Side-chain changes in a minibinder against a tetratricopeptide repeat protein

The target is a tetratricopeptide repeat-containing protein from Cytophagales: MNGTLLSNLLSFYEEDPSDPFNVYALAIEYTKSDPEKAADFFDILLTTHPDYLPTYYHAGSFFASKEEVEKAEEIYRKGVALALLQKNTKAHQELLRAYYNFMDEMDD

The starting design is a 76-residue minibinder: SNSTPAQALSQMLDYMLEAAPQASNKELASELIDKQKTLVEQISAAEEAGDEELTQKKLKEAKAAYREFFEKALLQ

The predicted pose of the binder on its target:
């Protein structure tokens, strides 16, 4: 049933596996259906496409939801630093907001 | 439930709606969400008509809007 979106995303990936969006889209699709595969694809993004800024917002949220606190914090910090390096002020502000929301949830 | 291209686009739309509150460019996010809603209707019509060429064209347009949402509206 849910194979239609996944099969189309896999086809996009097979057409161009070097495009980080194709990896990213698979990671997002897997978050609800197969979280272990989602983690694998987020790790691929973080290691092979470390300058692909969209990764950090969603990977940070994903690993936070899995209660991998140290990993989520590292991902958010790297995303904030990358946004500054790319001079992307809006992304920097949004990643900081996500990071602070994450820290608020942990201060219980 | 149906494993159709229209359902795939609807799932893309659901992810965009979940992420929209975090968008740094809310106007672009809203525009792309509206575009995705229209594409769901268009691809459904193409599927009902059996127009495979148009169905694939709309699927590619939906991927482009989905990509733009996450690359430009969410963190731009």
């Amino acid at each position: 049933m849910n194979g239609t979106l996944l099969s189309n995303l896999l086809s996009f990936y097979e057409e161009d596996p070097s495009d980080p969006f194709n990896v990213y889209a698979l990671a997002i699709e897997y978050t609800k259906s197969d979280p272990e595969k989602a983690a694998d694809f987020f790790d691929i993004l973080l290691t092979t496409h470390p300058d692909y800024l969209p990764t950090y917002y969603h990977a940070g949220s994903f690993f936070a939801s899995k209660e991998e606190v140290e990993k989520a914090e590292e991902i958010y910090r790297k995303g904030v630093a990358l946004a500054l390096l790319q001079k992307n002020t809006k992304a920097h502000q949004e990643l900081l907001r996500a990071y602070y929301n994450f820290m608020d949830e942990m201060d219980d | 439930s149906n494993s159709t291209p229209a359902q795939a686009l609807s799932q893309m739309l659901d992810y965009m709606l979940e992420a929209a509150p975090q968008a740094s460019n809310k106007e672009l996010a809203s525009e792309l969400i509206d575009k995705q809603k229209t594409l769901v209707e268009q691809i459904s019509a193409a599927e009902e008509a059996g127009d495979e060429e148009l169905t694939q064209k709309k699927l590619k347009e939906a991927k482009a809007a989905y990509r733009e949402f996450f690359e430009k509206a969410l963190l731009q």

The target site is mostly helical. It runs from an N-terminal stretch (Gly3 to Phe12), past Asp19 and a hydrophobic patch (Phe21, Tyr24, Ile28), to the surface around Tyr52, Tyr57, His58 and Glu94. The binder meets it with helices 1 and 3 and neighboring loops. All structures and binding effects are computed rather than measured.

The first candidate combines Q22Y and F70M. Binder Gln22 hydrogen-bonds to target Tyr57, and Phe70, in helix 3, rests on target Tyr24. Calculations indicate that the pair is neutral toward complex formation. Met70 reaches target Phe21 and Tyr24, but Tyr22 finds no steady partner, and binder Glu18 loses its salt bridge to target Lys32. Gains and losses may cancel, and the starting design remains the parent.

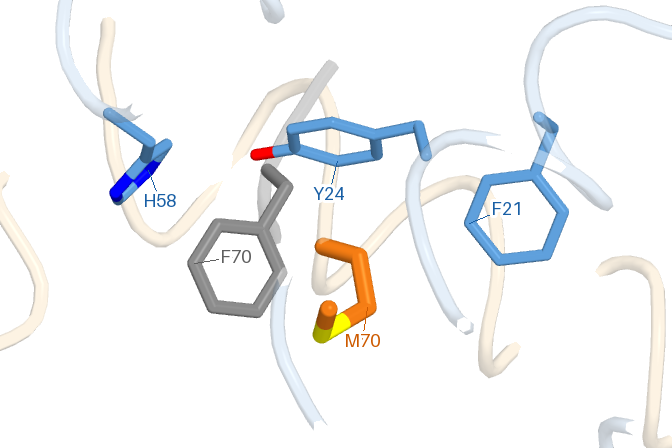
F70M near target Phe21, Tyr24 and His58, with the old side chain gray, the new one orange and target residues blue. These views use one predicted model apiece and draw its polar contacts as dashes; the discussion ignores those that don't recur across predictions.

A8N replaces a helix 1 alanine that sits against target Thr4. The predicted binding outlook is negative. The candidate cannot be placed reliably, so its contacts offer no explanation, and Ala8 stays.

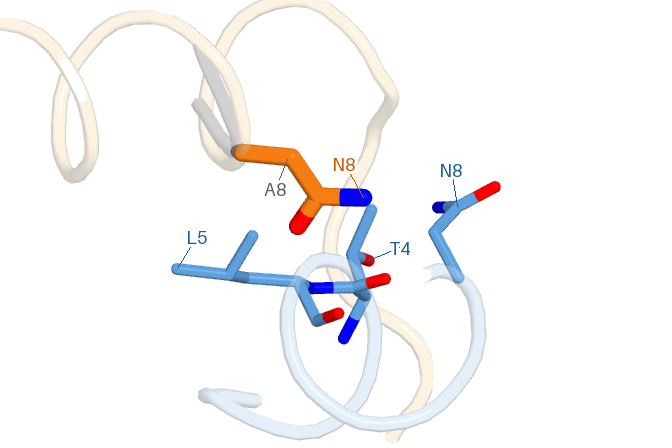
A8N overlaid on the parent's pose, with target Thr4, Leu5 and Asn8.

L75P alters the binder's C-terminal loop, where leucine touches target Leu53, Pro54 and Tyr57 and its backbone hydrogen-bonds to Asn88. The point to take from this change is that it strengthens the modelled interaction. Pro75 keeps the Tyr57 contact, and its backbone now bonds to target His58. Binder Ser24 gains a hydrogen bond to target Glu94, while binder Glu71 and Gln76 reach target Phe21 and Ala91, respectively. Proline restricts the backbone and may settle the tail into a better position. L75P is carried forward.

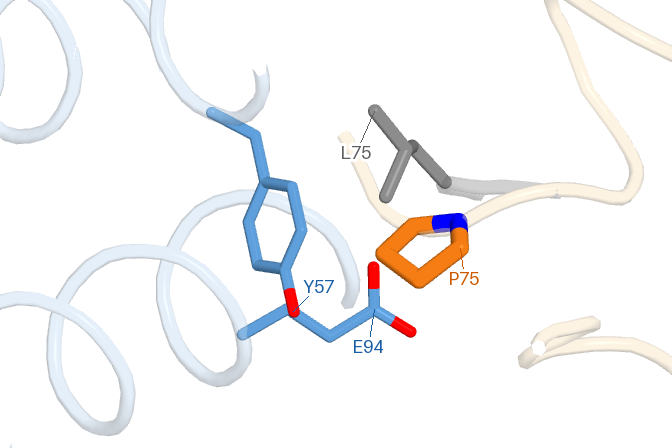
L75P with target Tyr57 and Glu94, the old binder overlaid on the new pose.

E71D shortens a helix 3 glutamate that lies against target Phe21 and Tyr52 and hydrogen-bonds to the latter. Compared with the parent, it produces far looser predicted binding. No dependable pose emerges. Since the charge is unchanged, glutamate's extra reach probably matters.

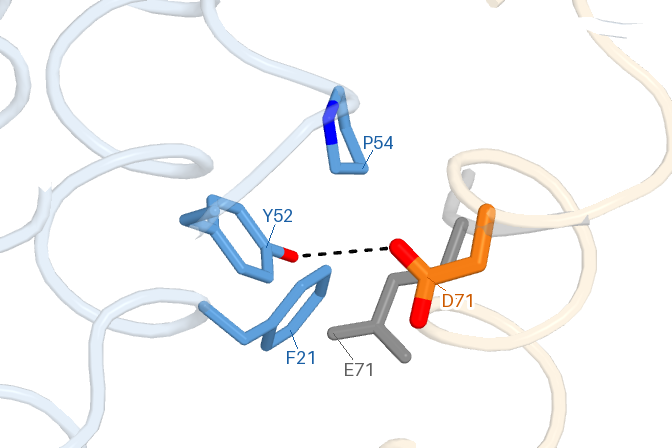
E71D with target Phe21, Tyr52 and Pro54.

F70M is next made alone, in a parent whose Phe70 only grazes target Phe21 and Tyr24. The computed call is far better. Met70 nestles against target Phe21, Tyr24 and Ile28 and makes a backbone hydrogen bond to Tyr24. Binder Gln11, Tyr66 and Glu71 gain contacts, while Ser3, Met12 and Tyr15 lose some. A flexible side chain may fit this patch better than a rigid ring. The earlier neutral result could reflect either the accompanying Q22Y or the absence of Pro75. F70M joins the parent.

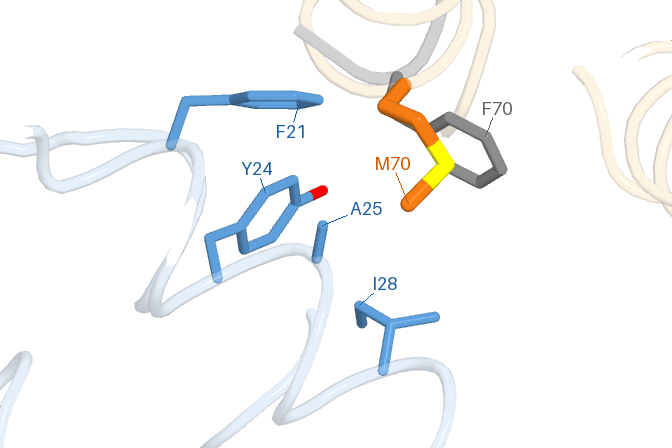
F70M with target Phe21, Tyr24, Ala25 and Ile28.

K63F replaces a helix 3 lysine that leans on target Phe12. This change weakens predicted affinity and is dropped. Phe63 touches both Phe12 and Phe21 of the target, so the contacts do not explain the loss.

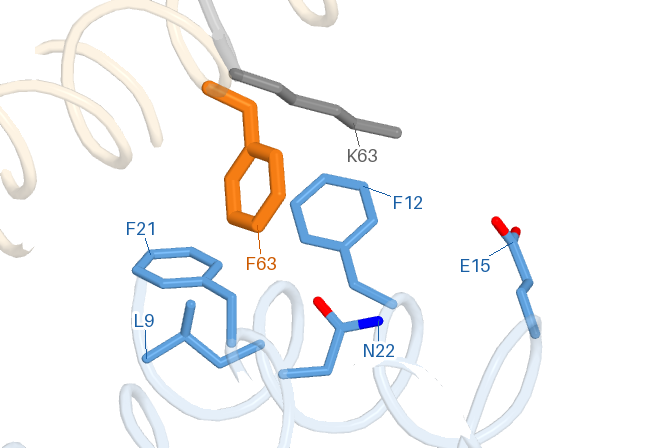
K63F with target Leu9, Phe12, Glu15, Phe21 and Asn22.

S1W and M12W come together. Binder Ser1 hydrogen-bonds to target Asn8, and Met12, in helix 1, brushes target Leu5. Calculations indicate that the pair strongly disfavors complex formation. Trp1 has no lasting contact, although Trp12 reaches target Phe12 and the backbone of binder Lys72 bonds to target Lys90. The lost serine bond or the bulk of either ring could be responsible.

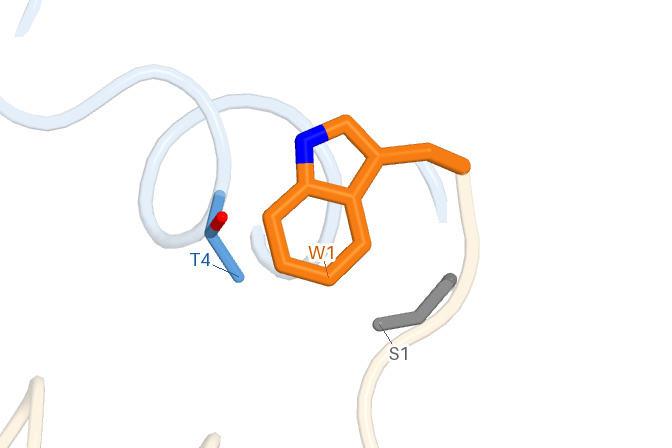
S1W with target Thr4, the old binder overlaid on the new pose.

S3D and A8I both lie near target Asn8, which hydrogen-bonds to Ser3 in the binder's N-terminal loop and makes marginal contact with binder Ala8. The predicted outlook for binding is positive. Asp3 keeps the Asn8 bond and adds one to the backbone of target Gly3, Ile8 presses against Asn8, and binder Met12 regains target Phe12. A carboxylate suits exposed backbone near the start of a helix, and isoleucine may fill spare room, but neither effect is isolated. Both changes are carried forward.

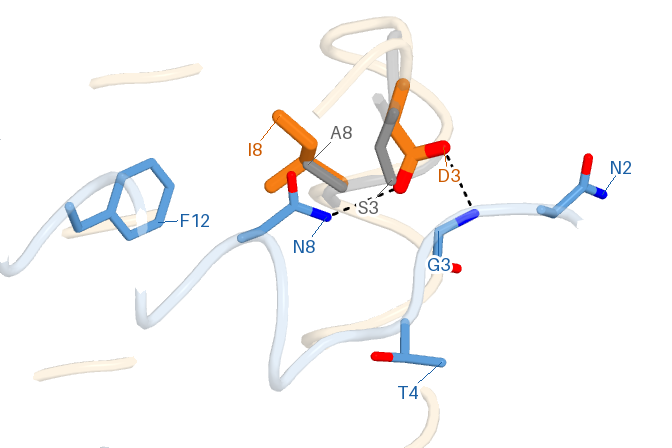
S3D and A8I with target Asn2, Gly3, Thr4, Asn8 and Phe12.

L59F enlarges a helix 3 leucine that has no steady target contact in the parent. The main point is that it leaves the modelled interaction about as strong as before. Phe59 reaches target Phe12, perhaps too peripherally to matter, and is not kept.

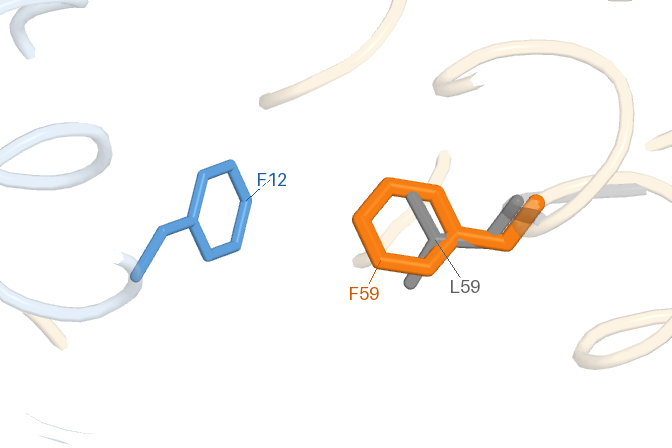
L59F with target Phe12.

Q11V and P75K alter opposite ends of the interface. Binder Gln11 lies over target Thr4 and Leu5 and hydrogen-bonds to Asn8 and the Gly3 backbone, while binder Pro75 meets target Tyr57 and His58. Relative to the parent, the pair is expected to bind far more loosely. The pose is uncertain. Valine cannot make glutamine's side-chain bonds and lysine lacks proline's rigidity, so either change could account for the loss.

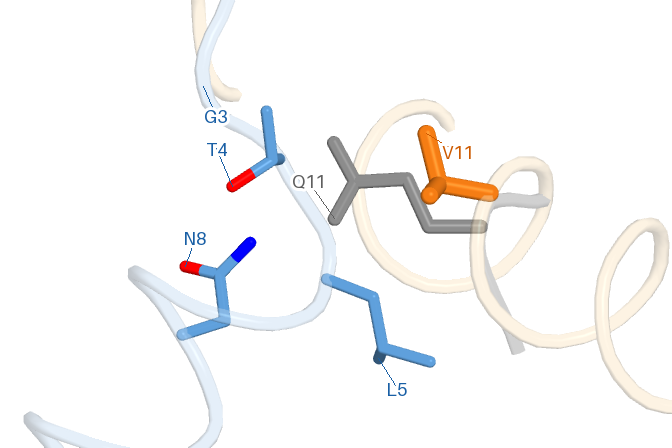
Q11V overlaid on the parent's pose, with target Gly3, Thr4, Leu5 and Asn8.

R67E and E71R swap charges along helix 3. Arg67 forms a salt bridge with target Asp19 and rests on Phe21, while Glu71 bonds to target Tyr52 and touches Phe21 and Pro54. The prediction here is far worse. Glu67 retains only the Phe21 contact, and Arg71 scarcely reaches Tyr52. Losing both polar links, and placing an acid near Asp19, probably explains the result.

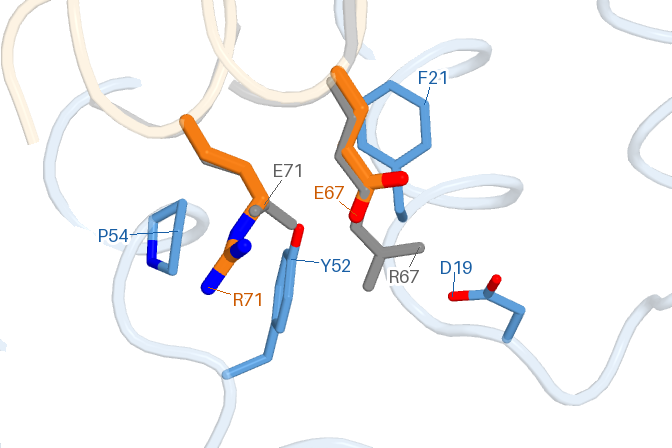
R67E and E71R with target Asp19, Phe21, Tyr52 and Pro54.

Y15A removes a helix 1 ring that sits on target Leu5. Predicted affinity stays about as it is. Ala15 only skims target Leu5 and Lys32, while binder Leu74 settles against target His58. The ring appears dispensable, though the parent is retained.

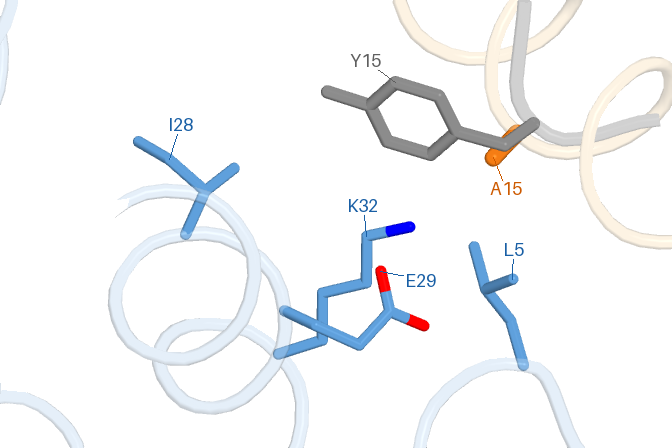
Y15A with target Leu5, Ile28, Glu29 and Lys32.

Y15R and Y66F replace that same tyrosine on target Leu5 and another, in helix 3, that contacts target Leu9 and Phe21. Calculations show no clear effect on complex formation. Arg15 keeps Leu5 and forms a salt bridge with target Glu29, while Phe66 keeps Phe21 but loses Leu9. The effects may be small or offsetting, and neither change is kept.

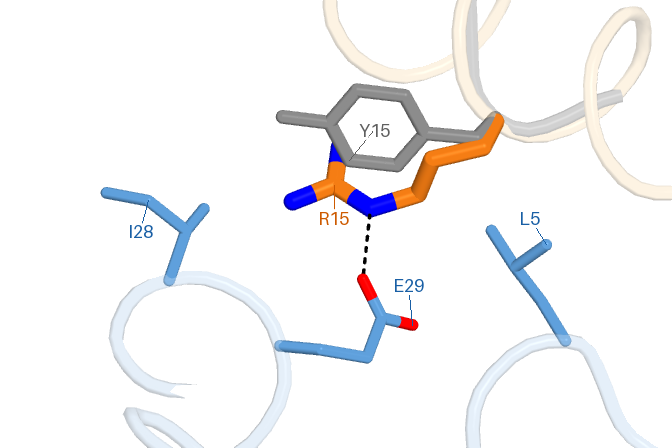
Y15R with target Leu5, Ile28 and Glu29.

Q76R alters the binder's C-terminal residue, which touches target Ala91 and bonds through its backbone to Glu94. The computed binding outlook is neutral. Arg76 makes the same contacts, with no salt bridge to Glu94, and binder Leu74 closes on target His58. A backbone bond plausibly depends little on the side chain. The parent stands.

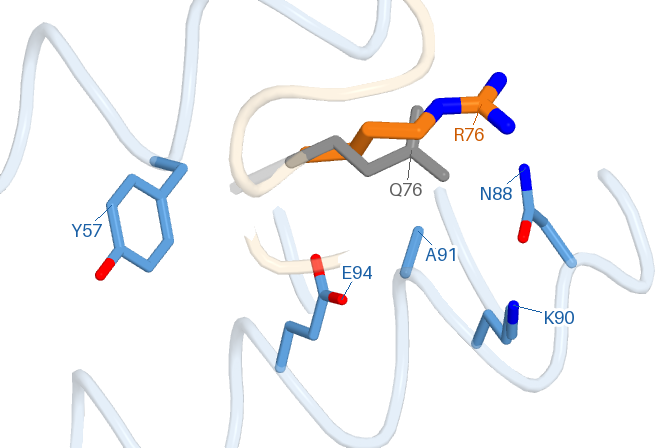
Q76R with target Tyr57, Asn88, Lys90, Ala91 and Glu94.

N25D changes a binder loop asparagine at the fringe of target Lys90. In essence, it leaves the predicted interaction alone. Asp25 remains at the fringe, probably too loosely engaged for its charge to help, although binder Leu74 again meets target His58. Asn25 is retained.

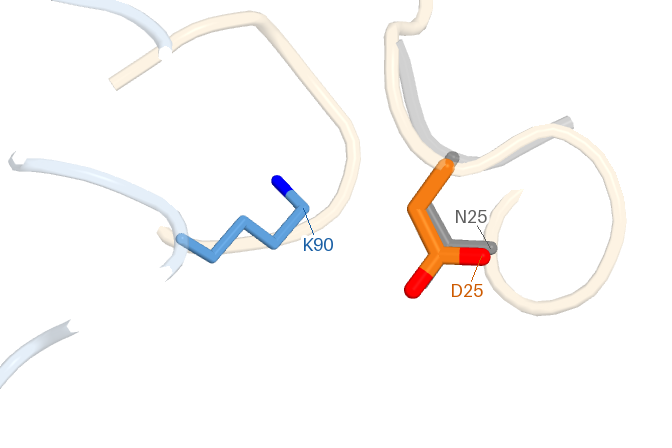
N25D with target Lys90.

L74K replaces a leucine just past helix 3 that lightly touches target His58 in the parent. Against that parent, it gives far looser modelled binding. No reliable pose is available to explain this, though a charge may be poorly tolerated beside target Tyr24, Ile28 and His58.

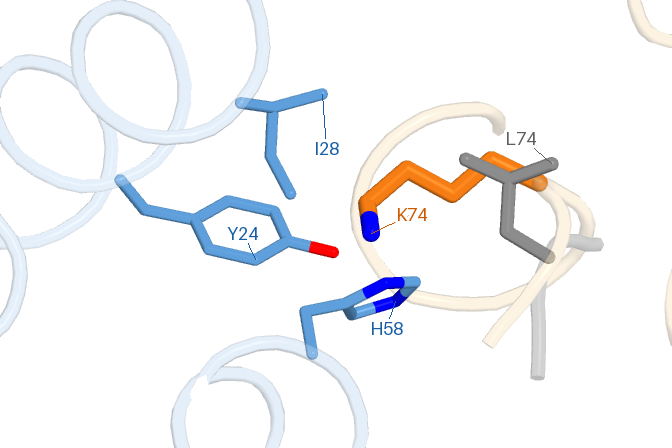
L74K overlaid on the parent's pose, with target Tyr24, Ile28 and His58.

D3L replaces the binder aspartate that hydrogen-bonds to target Asn8 and the Gly3 backbone. The computed verdict is far worse. Leu3 rests on target Thr4 but makes neither bond, and binder Gln11 loses its own bonds to the same partners. A small polar residue here seems to organize the local network.

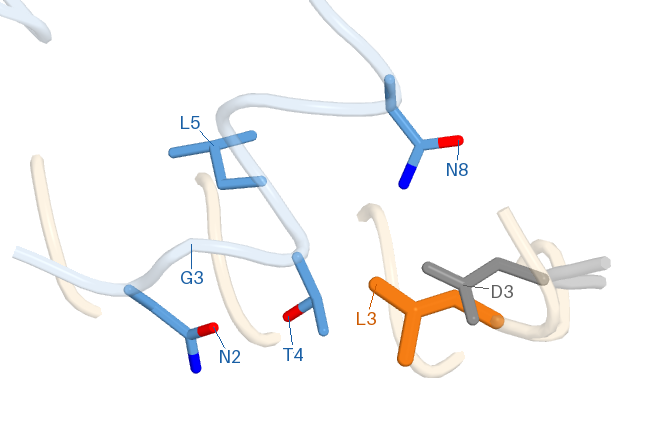
D3L with target Asn2, Gly3, Thr4, Leu5 and Asn8.

Q76H returns to the terminal glutamine that meets target Ala91 and Glu94. Expected affinity is essentially unchanged. His76 keeps both contacts and adds a side-chain hydrogen bond to Glu94, and binder Leu74 rests on target His58. A bond at the chain end may gain little over bonding to water, and the change is not kept.

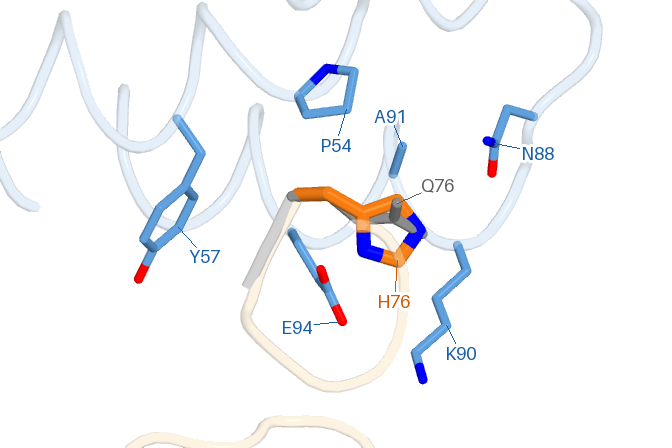
Q76H with target Pro54, Tyr57, Asn88, Lys90, Ala91 and Glu94.

K63V and R67F make helix 3 more hydrophobic, replacing the lysine on target Phe12 and the arginine that engages target Asp19 and Phe21. Calculations indicate that complex formation is strongly disfavored. The binder adopts a different pose, with Val63 on target Leu9 and Phe21, and Phe67 on target Ala25 and Ile28. The lost salt bridge may have held the helix in register, although the two changes are not separated.

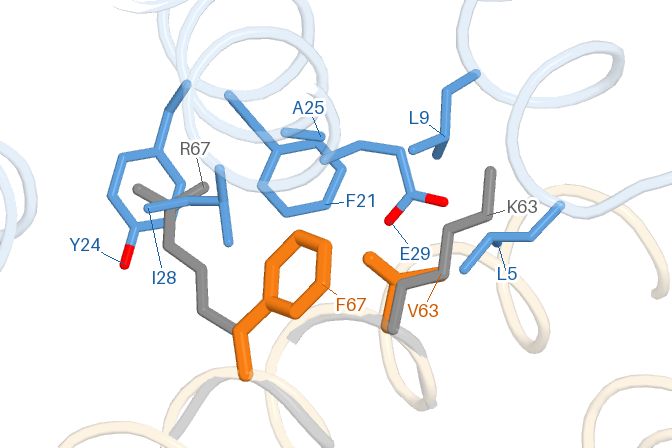
K63V and R67F with target Leu9, Phe21, Tyr24, Ala25 and Ile28, the old binder overlaid on the new pose.

The best design carries S3D, A8I, F70M and L75P, has a confidently modelled interface, and is predicted to bind far better than the start: SNDTPAQILSQMLDYMLEAAPQASNKELASELIDKQKTLVEQISAAEEAGDEELTQKKLKEAKAAYREFMEKALPQ

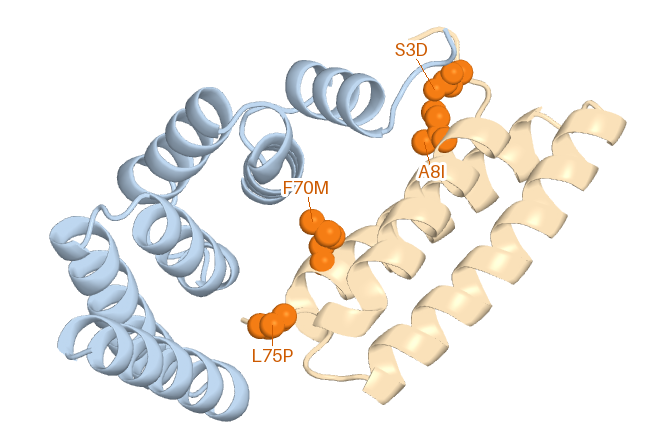
The final complex, with the target pale blue, the binder pale orange and side chains that differ from the start as orange spheres.

Against this target, the predictions favor a flexible hydrophobic methionine at binder position 70, lying on target Phe21, Tyr24 and Ile28, together with proline at 75 beside target Tyr57. They favor flanking that methionine with long charged side chains, Arg67 for target Asp19 and Glu71 for target Tyr52. At the other end, they favor hydrogen-bonding residues, Asp3 and Gln11, facing target Gly3 and Asn8, with binder Ile8 alongside. The evidence for Ile8, Gln11 and Arg67 comes only from paired changes. Binder positions 15, 25, 59 and 76 tolerate the substitutions tried, without predicted gain. The predictions argue against leucine at 3, asparagine at 8, phenylalanine at 63, a shorter acid at 71, lysine at 74 and paired tryptophans at 1 and 12.